# Designing a minibinder against a Pseudomonadota glycosyl transferase

Target, a glycosyl transferase from Pseudomonadota: MKILHVFETMPGGPATYFNEIVPSQISALGADNVRVIVPDAHVAFLKNTPSSSIATFVRRKRLTSLPALARAVLNEVKVFKPDLVHAHSTLAGGIVRVINAMPGKFPPVVYCPHGWVFDMETLGYFRHPARWAERILSPFADKIVAISGYEYEQGLKAGIPAKRMVVIENGISSQLPAVTPTEWADARTKVLFVGRLDWQKGVDILLRAAAELKDEAVFRVIGAHVTTKNDLTDALPANVELLGWRSSEDITGQMAVCDVVAMPSRWEGFGLVALEAMRSRKPVIASAVGGLQSVVSDEKTGLLFPPGDHKALAAAIASRSSEDWAQMGAAGYVRFVERYRSERTVEELMQLYRRVVDDWPVEKRRIA

Starting design, a 72-residue minibinder: DFILLLAAFFFFYLAVRSGDPKLRDYYFKLFKKTLSKFLKAQGVDDEELKETDKDLDDFYDEYKDYIDDDFD

Modelled complex:
């Protein structure tokens, strides 16, 4: 089975998803049977991927990049002869589905939005045309992969037929990264935050909660891209330590010694940090937003609180003993093993690909 | 501006639906012309417009070869 992956952009979530999934597909199928189209400027984001599996196009501004992407898709279909095309995110998904709608034989198409564009608050009133475009294009993907139950329900509300969609949840490797030895000795509740220090991740909500918990909790904050430390240090509570950017090994070490991981995000697509916490047997206190509502089992593997509500976050942190946090962490690990391993994501994708290819009519197949 | 984009989509639709190579070439030229006016109205500079036009021609040439191979 030959698989062509198509990406218009790689930094952030797409790179994370790619690196959890596609190297495993290469290992299972062989490098000659998996190819990825990516922007030339984004090749460095791909890990464990032979150069022979990589096809590029020149990236410009997003709209003016689309003809070069479209040409790359046609060329790779012609020369690589994939059995299936898996398009990732809105713009690549749009281009692949438009080409599939055009005359000519084209391979079966799997489309993963990686978060619907019409759920983005920053689009404002353009959310409505985006919703219609996704609905109109839905017949030109044989299957649409929703990364969570939440994303699936939003697709239904947008008018995308249930028969076109399948839920295949994101995952991370079951293998824990190498652990940097870490110490955190304190009688108070040890709360870890991991993420960018920005409005989306809600570090300001965490700091407000921390100011109310000086006798009950201590906080460590791991994050990149603090553009002005002065903005945070002006109001930094005494029970908060900023650790800056840390490696995966360092993050795993901090998770091993914390009591709970806090995710006070204002919005999240899936929330991979929650999976890392669960893999480390740590409970998650999370905003009830997006995919976090599916990942965190409220009152069982962690606690959900209303987004933006620092008082609810503080109350949640203070609500449990160390033993209760440990019990929730153990339950989170069981949930992770059952549902959120990337090995399961890879297996489910491969099963989907086989079903889509096996059901594909012979008369639609491109002649080799 | 929005009317230009709609017109470009319509010409693209006519091009891909045309069985006659001459009509297909004609509608594709109209598509490019209309899209270029839209992109210029969006602030795309002349250098990027030229590169986009070339990329569209390269895509169209690839597509023509693609459908010829498919229907032989």

The site is a helical stretch of the target from Leu63 to Lys78, together with Arg60 and Lys61 just before it, the loop from Met102 to Phe106 and nearby Arg366. The binder lays its third helix along this surface, while its first helix reaches the loop.

All structures here are computer models, and every binding effect is predicted from them, not measured. Each mutant is compared with the baseline, the best design so far.

## 1. Tyr66 to Gln

The binder's Tyr66, in helix 3, touches the target's Leu74, Val77 and Gly104 and hydrogen-bonds to Arg366 and the Lys105 backbone. The Gln variant is predicted to bind about as tightly as the baseline, which stays in place.

Gln66 has only a hydrogen bond to the target's Leu74 backbone. The ring's contacts may be worth less than they appear, or shifts elsewhere may compensate.

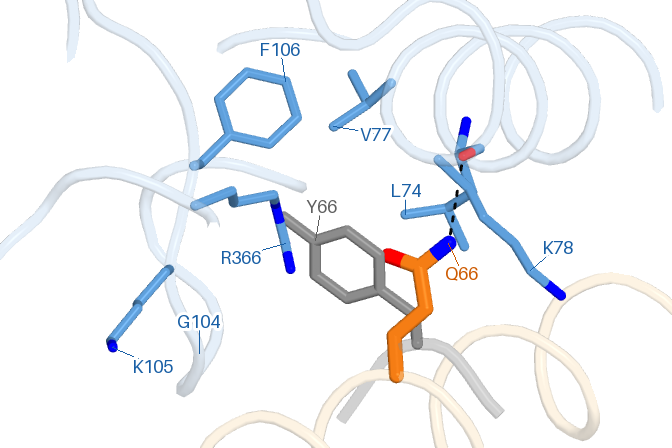
Binder Tyr66 to Gln near target Leu74, Val77, Lys105 and Arg366, with the old side chain gray, the new one orange and target residues blue. Only one of the repeated predictions is pictured each time, with dashes for its possible hydrogen bonds; only those that persist from model to model count as bonds in the text.

## 2. Glu48 to Asp

Binder Glu48, in helix 3, lies against target Lys61 and Thr64 and hydrogen-bonds to the threonine. The expected consequence of Asp is preserved binding, and Glu stays.

The shorter acid trades those contacts for a salt bridge with Lys61, apparently an even exchange.

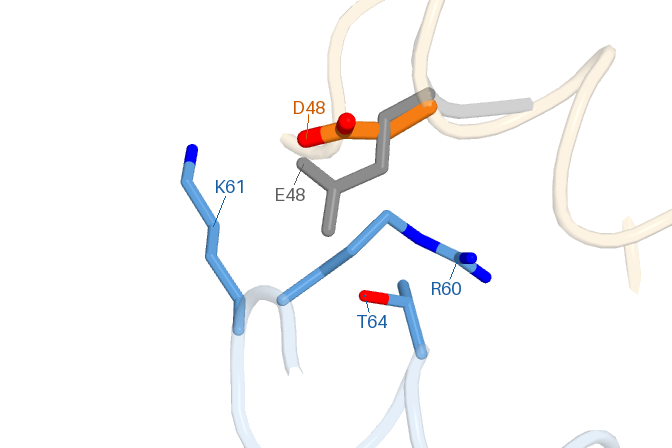
Binder Glu48 to Asp, with target Arg60, Lys61 and Thr64.

## 3. Phe71 to Ser

Phe71, in the binder's tail, only grazes target Gly104. With Ser, modelled affinity matches the baseline, and the mutation is not kept.

Ser71 has no lasting contact with the target, which suggests that the ring adds little to the interface.

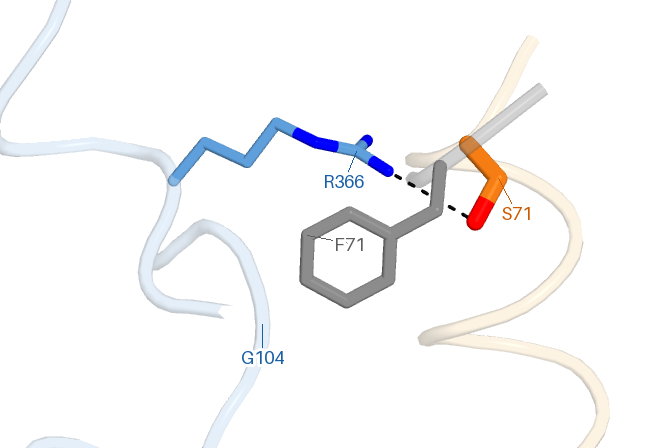
Binder Phe71 to Ser, with target Gly104 and Arg366.

## 4. Tyr66 to Glu

Here an acid replaces the binder tyrosine that spans target Leu74, Val77, Gly104, Lys105 and Arg366. The mutation makes predicted binding weaker, so Tyr remains.

The mutant has no reliably modelled binding position, leaving no contacts to interpret. Since the similarly sized Gln is tolerated, the negative charge is the likely problem.

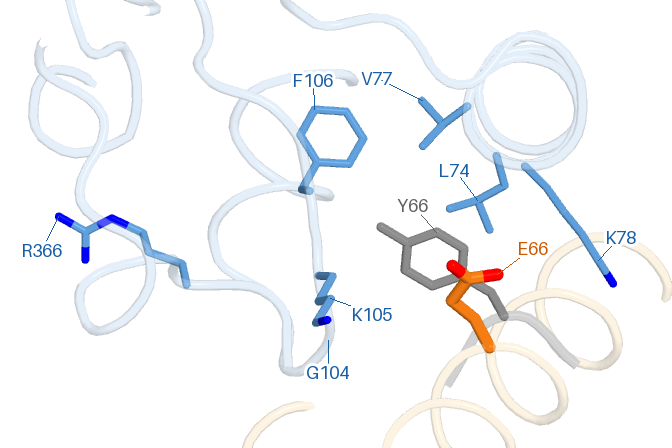
Binder Tyr66 to Glu, with target Leu74, Lys78, Lys105 and Arg366.

## 5. Glu62 to Leu

Binder Glu62, in helix 3, rests against target Leu74 and Asn75 without forming a salt bridge. The Leu variant is predicted to bind more tightly and becomes the baseline.

Leu62 keeps both contacts and adds target Arg71. A nonpolar side chain probably covers Leu74 at less cost than a charged one, which must shed water. Elsewhere, binder Leu39 reaches target Leu63, while binder Asp69 loses its salt bridge to Lys78.

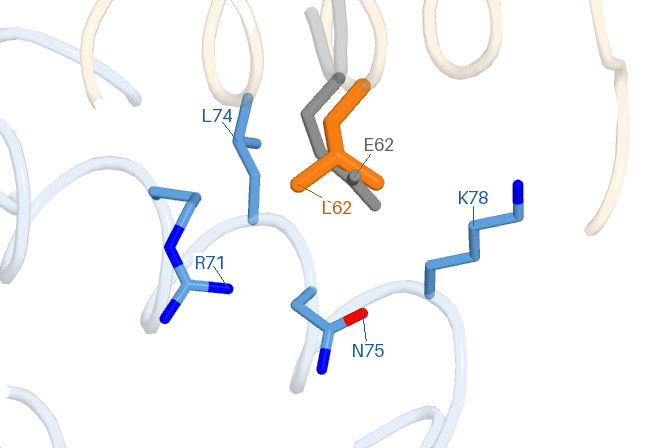
Binder Glu62 to Leu, with target Arg71, Leu74, Asn75 and Lys78.

## 6. Tyr66 to Arg

In the new baseline, binder Tyr66 touches target Gly104 and Lys105 and hydrogen-bonds to the backbone of Lys105 and Phe106. The computed consequence of Arg is greatly strengthened binding, and it is carried forward alongside Leu62.

Arg66 still touches Gly104 but hydrogen-bonds to the backbone of target Ile99, Met102 and Pro103, where a helix ends and the loop begins. Such turns expose carbonyl oxygens, which likely suit arginine's long reach, several donors and positive charge. That would also fit the poorer showing of Glu.

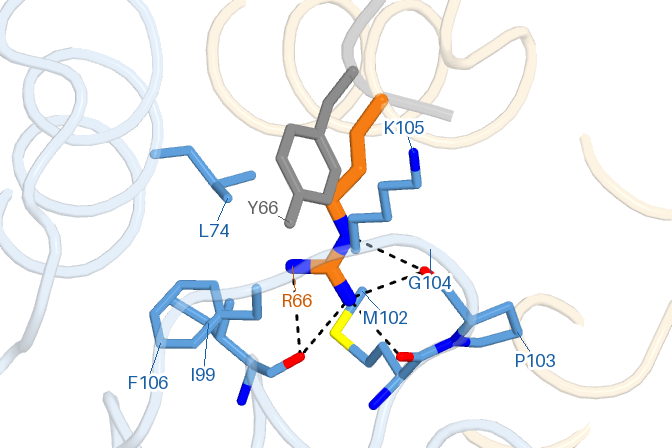
Binder Tyr66 to Arg, with target Ile99 and the loop from Met102 to Phe106.

## 7. Leu62 to Ala

Binder Leu62 now sits against target Leu74 and Asn75. With Ala, predicted affinity falls far below the baseline, so Leu is retained.

Ala62 touches only Leu74. A lone methyl group probably leaves too much of this patch uncovered.

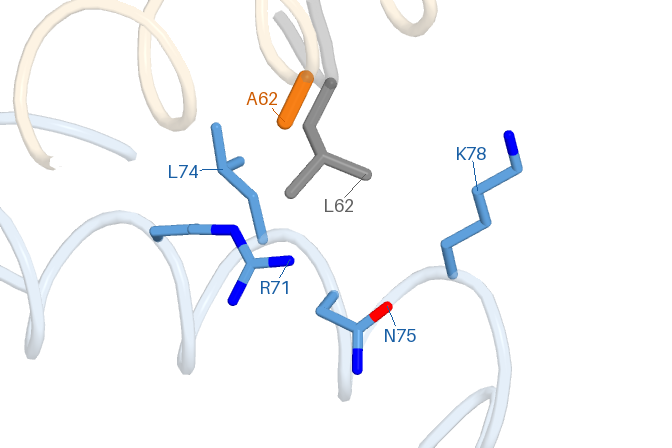
Binder Leu62 to Ala, with target Arg71, Leu74 and Asn75.

## 8. Asp70 to Ser

Asp70, in the binder's tail, leans on target Lys105. Ser makes no real difference to modelled binding, and the baseline is unchanged.

Ser70 hydrogen-bonds to the Lys105 backbone instead. One modest contact seems to replace another, with no need for a negative charge.

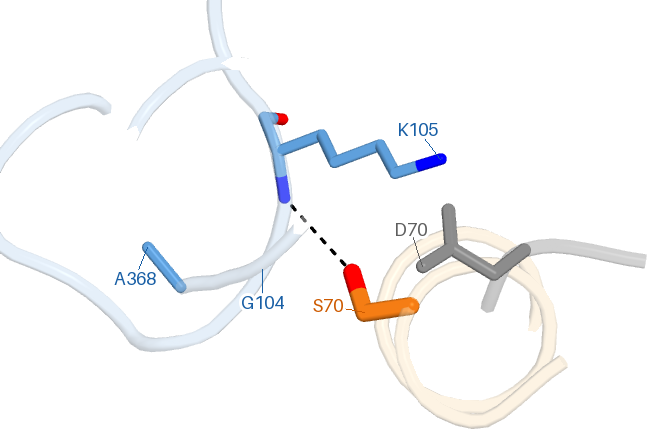
Binder Asp70 to Ser, with target Gly104, Lys105 and Ala368.

## 9. Glu51 to Asp

Binder Glu51, in helix 3, forms a salt bridge with target Arg60. The Asp variant is expected to bind about as tightly as the baseline, which keeps Glu.

The shorter Asp51 only brushes Arg60. The bridge probably contributes little, as is common for ion pairs open to water.

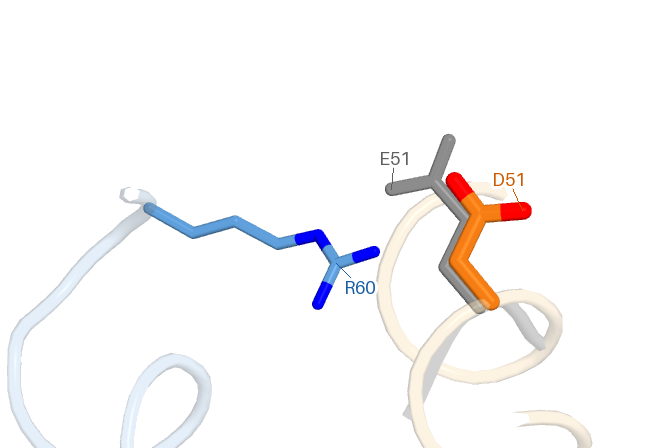
Binder Glu51 to Asp, with target Arg60.

## 10. Tyr63 to Arg

Binder Tyr63, in helix 3, lies over target Met102 and Pro103. The predicted consequence of Arg is severely weakened binding, and the mutation is dropped.

Arg63 keeps Met102 but loses Pro103. An aromatic face probably fits these nonpolar residues better, and a second positive charge so close to binder Arg66 may add to the cost.

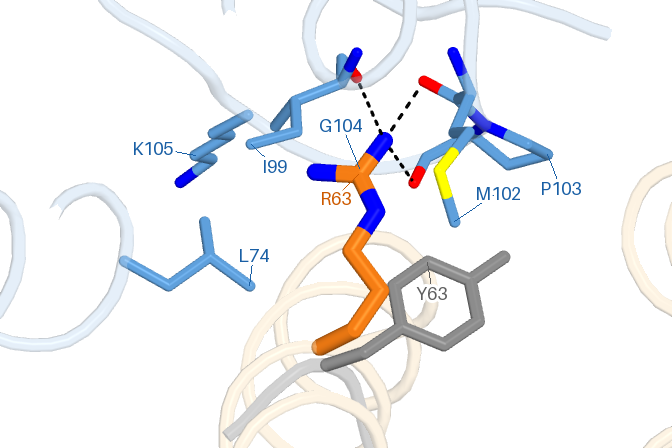
Binder Tyr63 to Arg, with target Leu74, Met102 and Pro103.

## 11. Phe59 to Tyr

Phe59, in the middle of the binder's third helix, nestles among target Ala70, Arg71, Leu74, Ile99 and Met102. With Tyr, computed affinity decreases sharply, so Phe stays.

Tyr59 touches the same residues, so its contacts alone do not explain the loss. The hydroxyl may be buried without a partner or may crowd the pocket, and binder Arg66 does lose its hydrogen bond to the Met102 backbone.

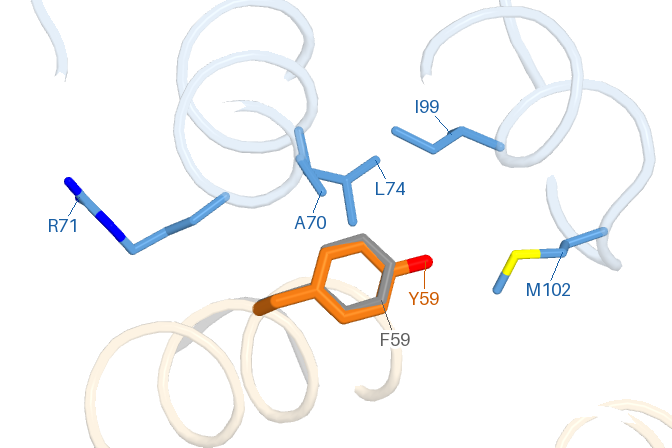
Binder Phe59 to Tyr, with target Ala70, Arg71, Leu74, Ile99 and Met102.

## 12. Arg66 to His

Binder Arg66 touches target Gly104 and hydrogen-bonds to the backbone of Ile99, Met102 and Pro103. His makes predicted binding weaker and is not adopted.

His66 behaves much like the earlier tyrosine, touching Gly104 and Lys105 and hydrogen-bonding to the Lys105 backbone. Shorter and mostly neutral, it apparently cannot reproduce arginine's network.

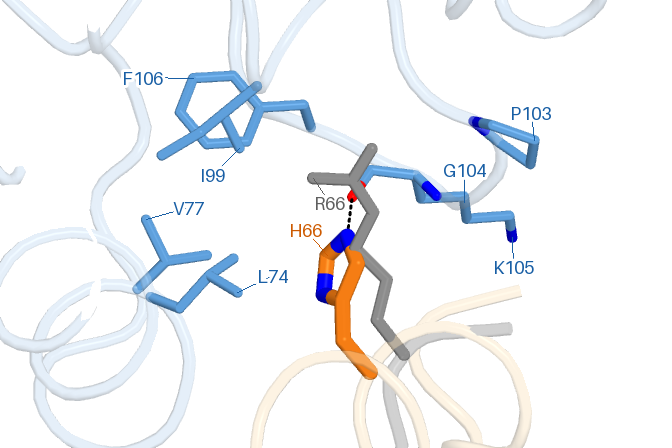
Binder Arg66 to His, with target Ile99, Pro103, Gly104 and Lys105.

## 13. Leu62 to Val

This mutation swaps the binder leucine that covers target Leu74 and Asn75 for a smaller branched residue. The Val variant is predicted to bind far less tightly, and the baseline stands.

Like Ala, Val62 reaches only Leu74, suggesting that length matters as well as nonpolar character. Valine also tends to fit helices less well than leucine.

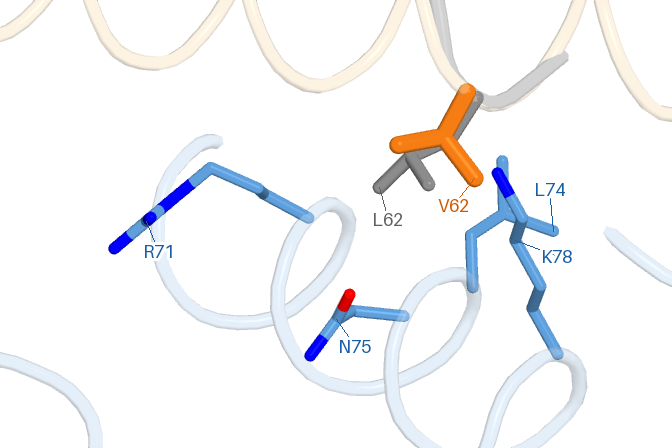
Binder Leu62 to Val, with target Arg71, Leu74 and Asn75.

## 14. Phe12 to Tyr

Phe12, in the binder's first helix, presses against target Met102. The modelled consequence of Tyr is much weaker binding, so Phe is kept.

Tyr12 makes only glancing contact with target Val98 and Met102. The hydroxyl probably suits this nonpolar spot poorly and eases the ring away from the methionine.

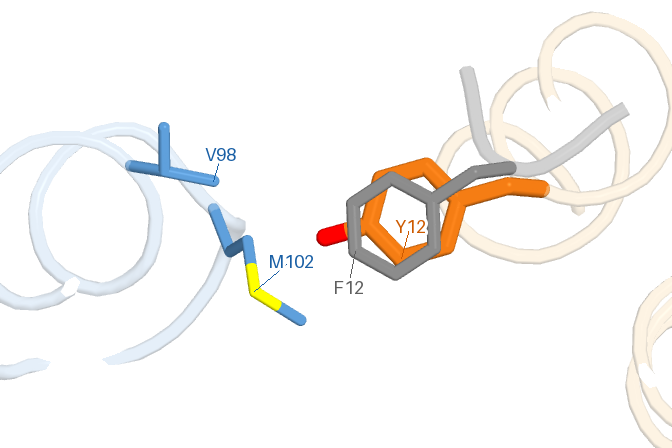
Binder Phe12 to Tyr, with target Val98 and Met102.

## The final design

The best design carries Glu62 to Leu and Tyr66 to Arg. It is predicted to bind far more tightly than the starting design, with a confidently modelled interface.

Final sequence: DFILLLAAFFFFYLAVRSGDPKLRDYYFKLFKKTLSKFLKAQGVDDEELKETDKDLDDFYDLYKDRIDDDFD

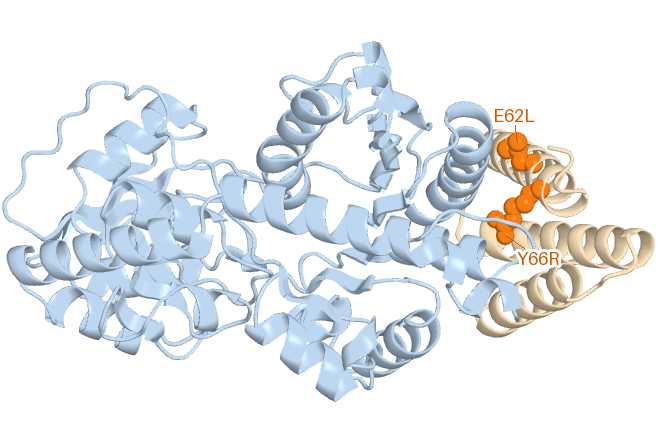
The whole final complex, with the target pale blue, the binder pale orange and the side chains that differ from the start as orange spheres.

## What this target wants

The predictions favor close nonpolar packing around the target's Leu74 and Met102. On the binder, that means Phe at positions 12 and 59, Tyr at 63 to cover Met102 and Pro103, and Leu at 62 to span Leu74 and Asn75. Beside this core, they favor Arg at binder position 66, donating hydrogen bonds to the target backbone at Ile99, Met102 and Pro103.

The edges look more forgiving: the mutations tried at binder positions 48, 51, 70 and 71 leave predicted binding about the same. The things to avoid in the binder are a hydroxyl on either core phenylalanine, a short or acidic side chain at 62, Arg at 63, and an acid or a ring in place of Arg66.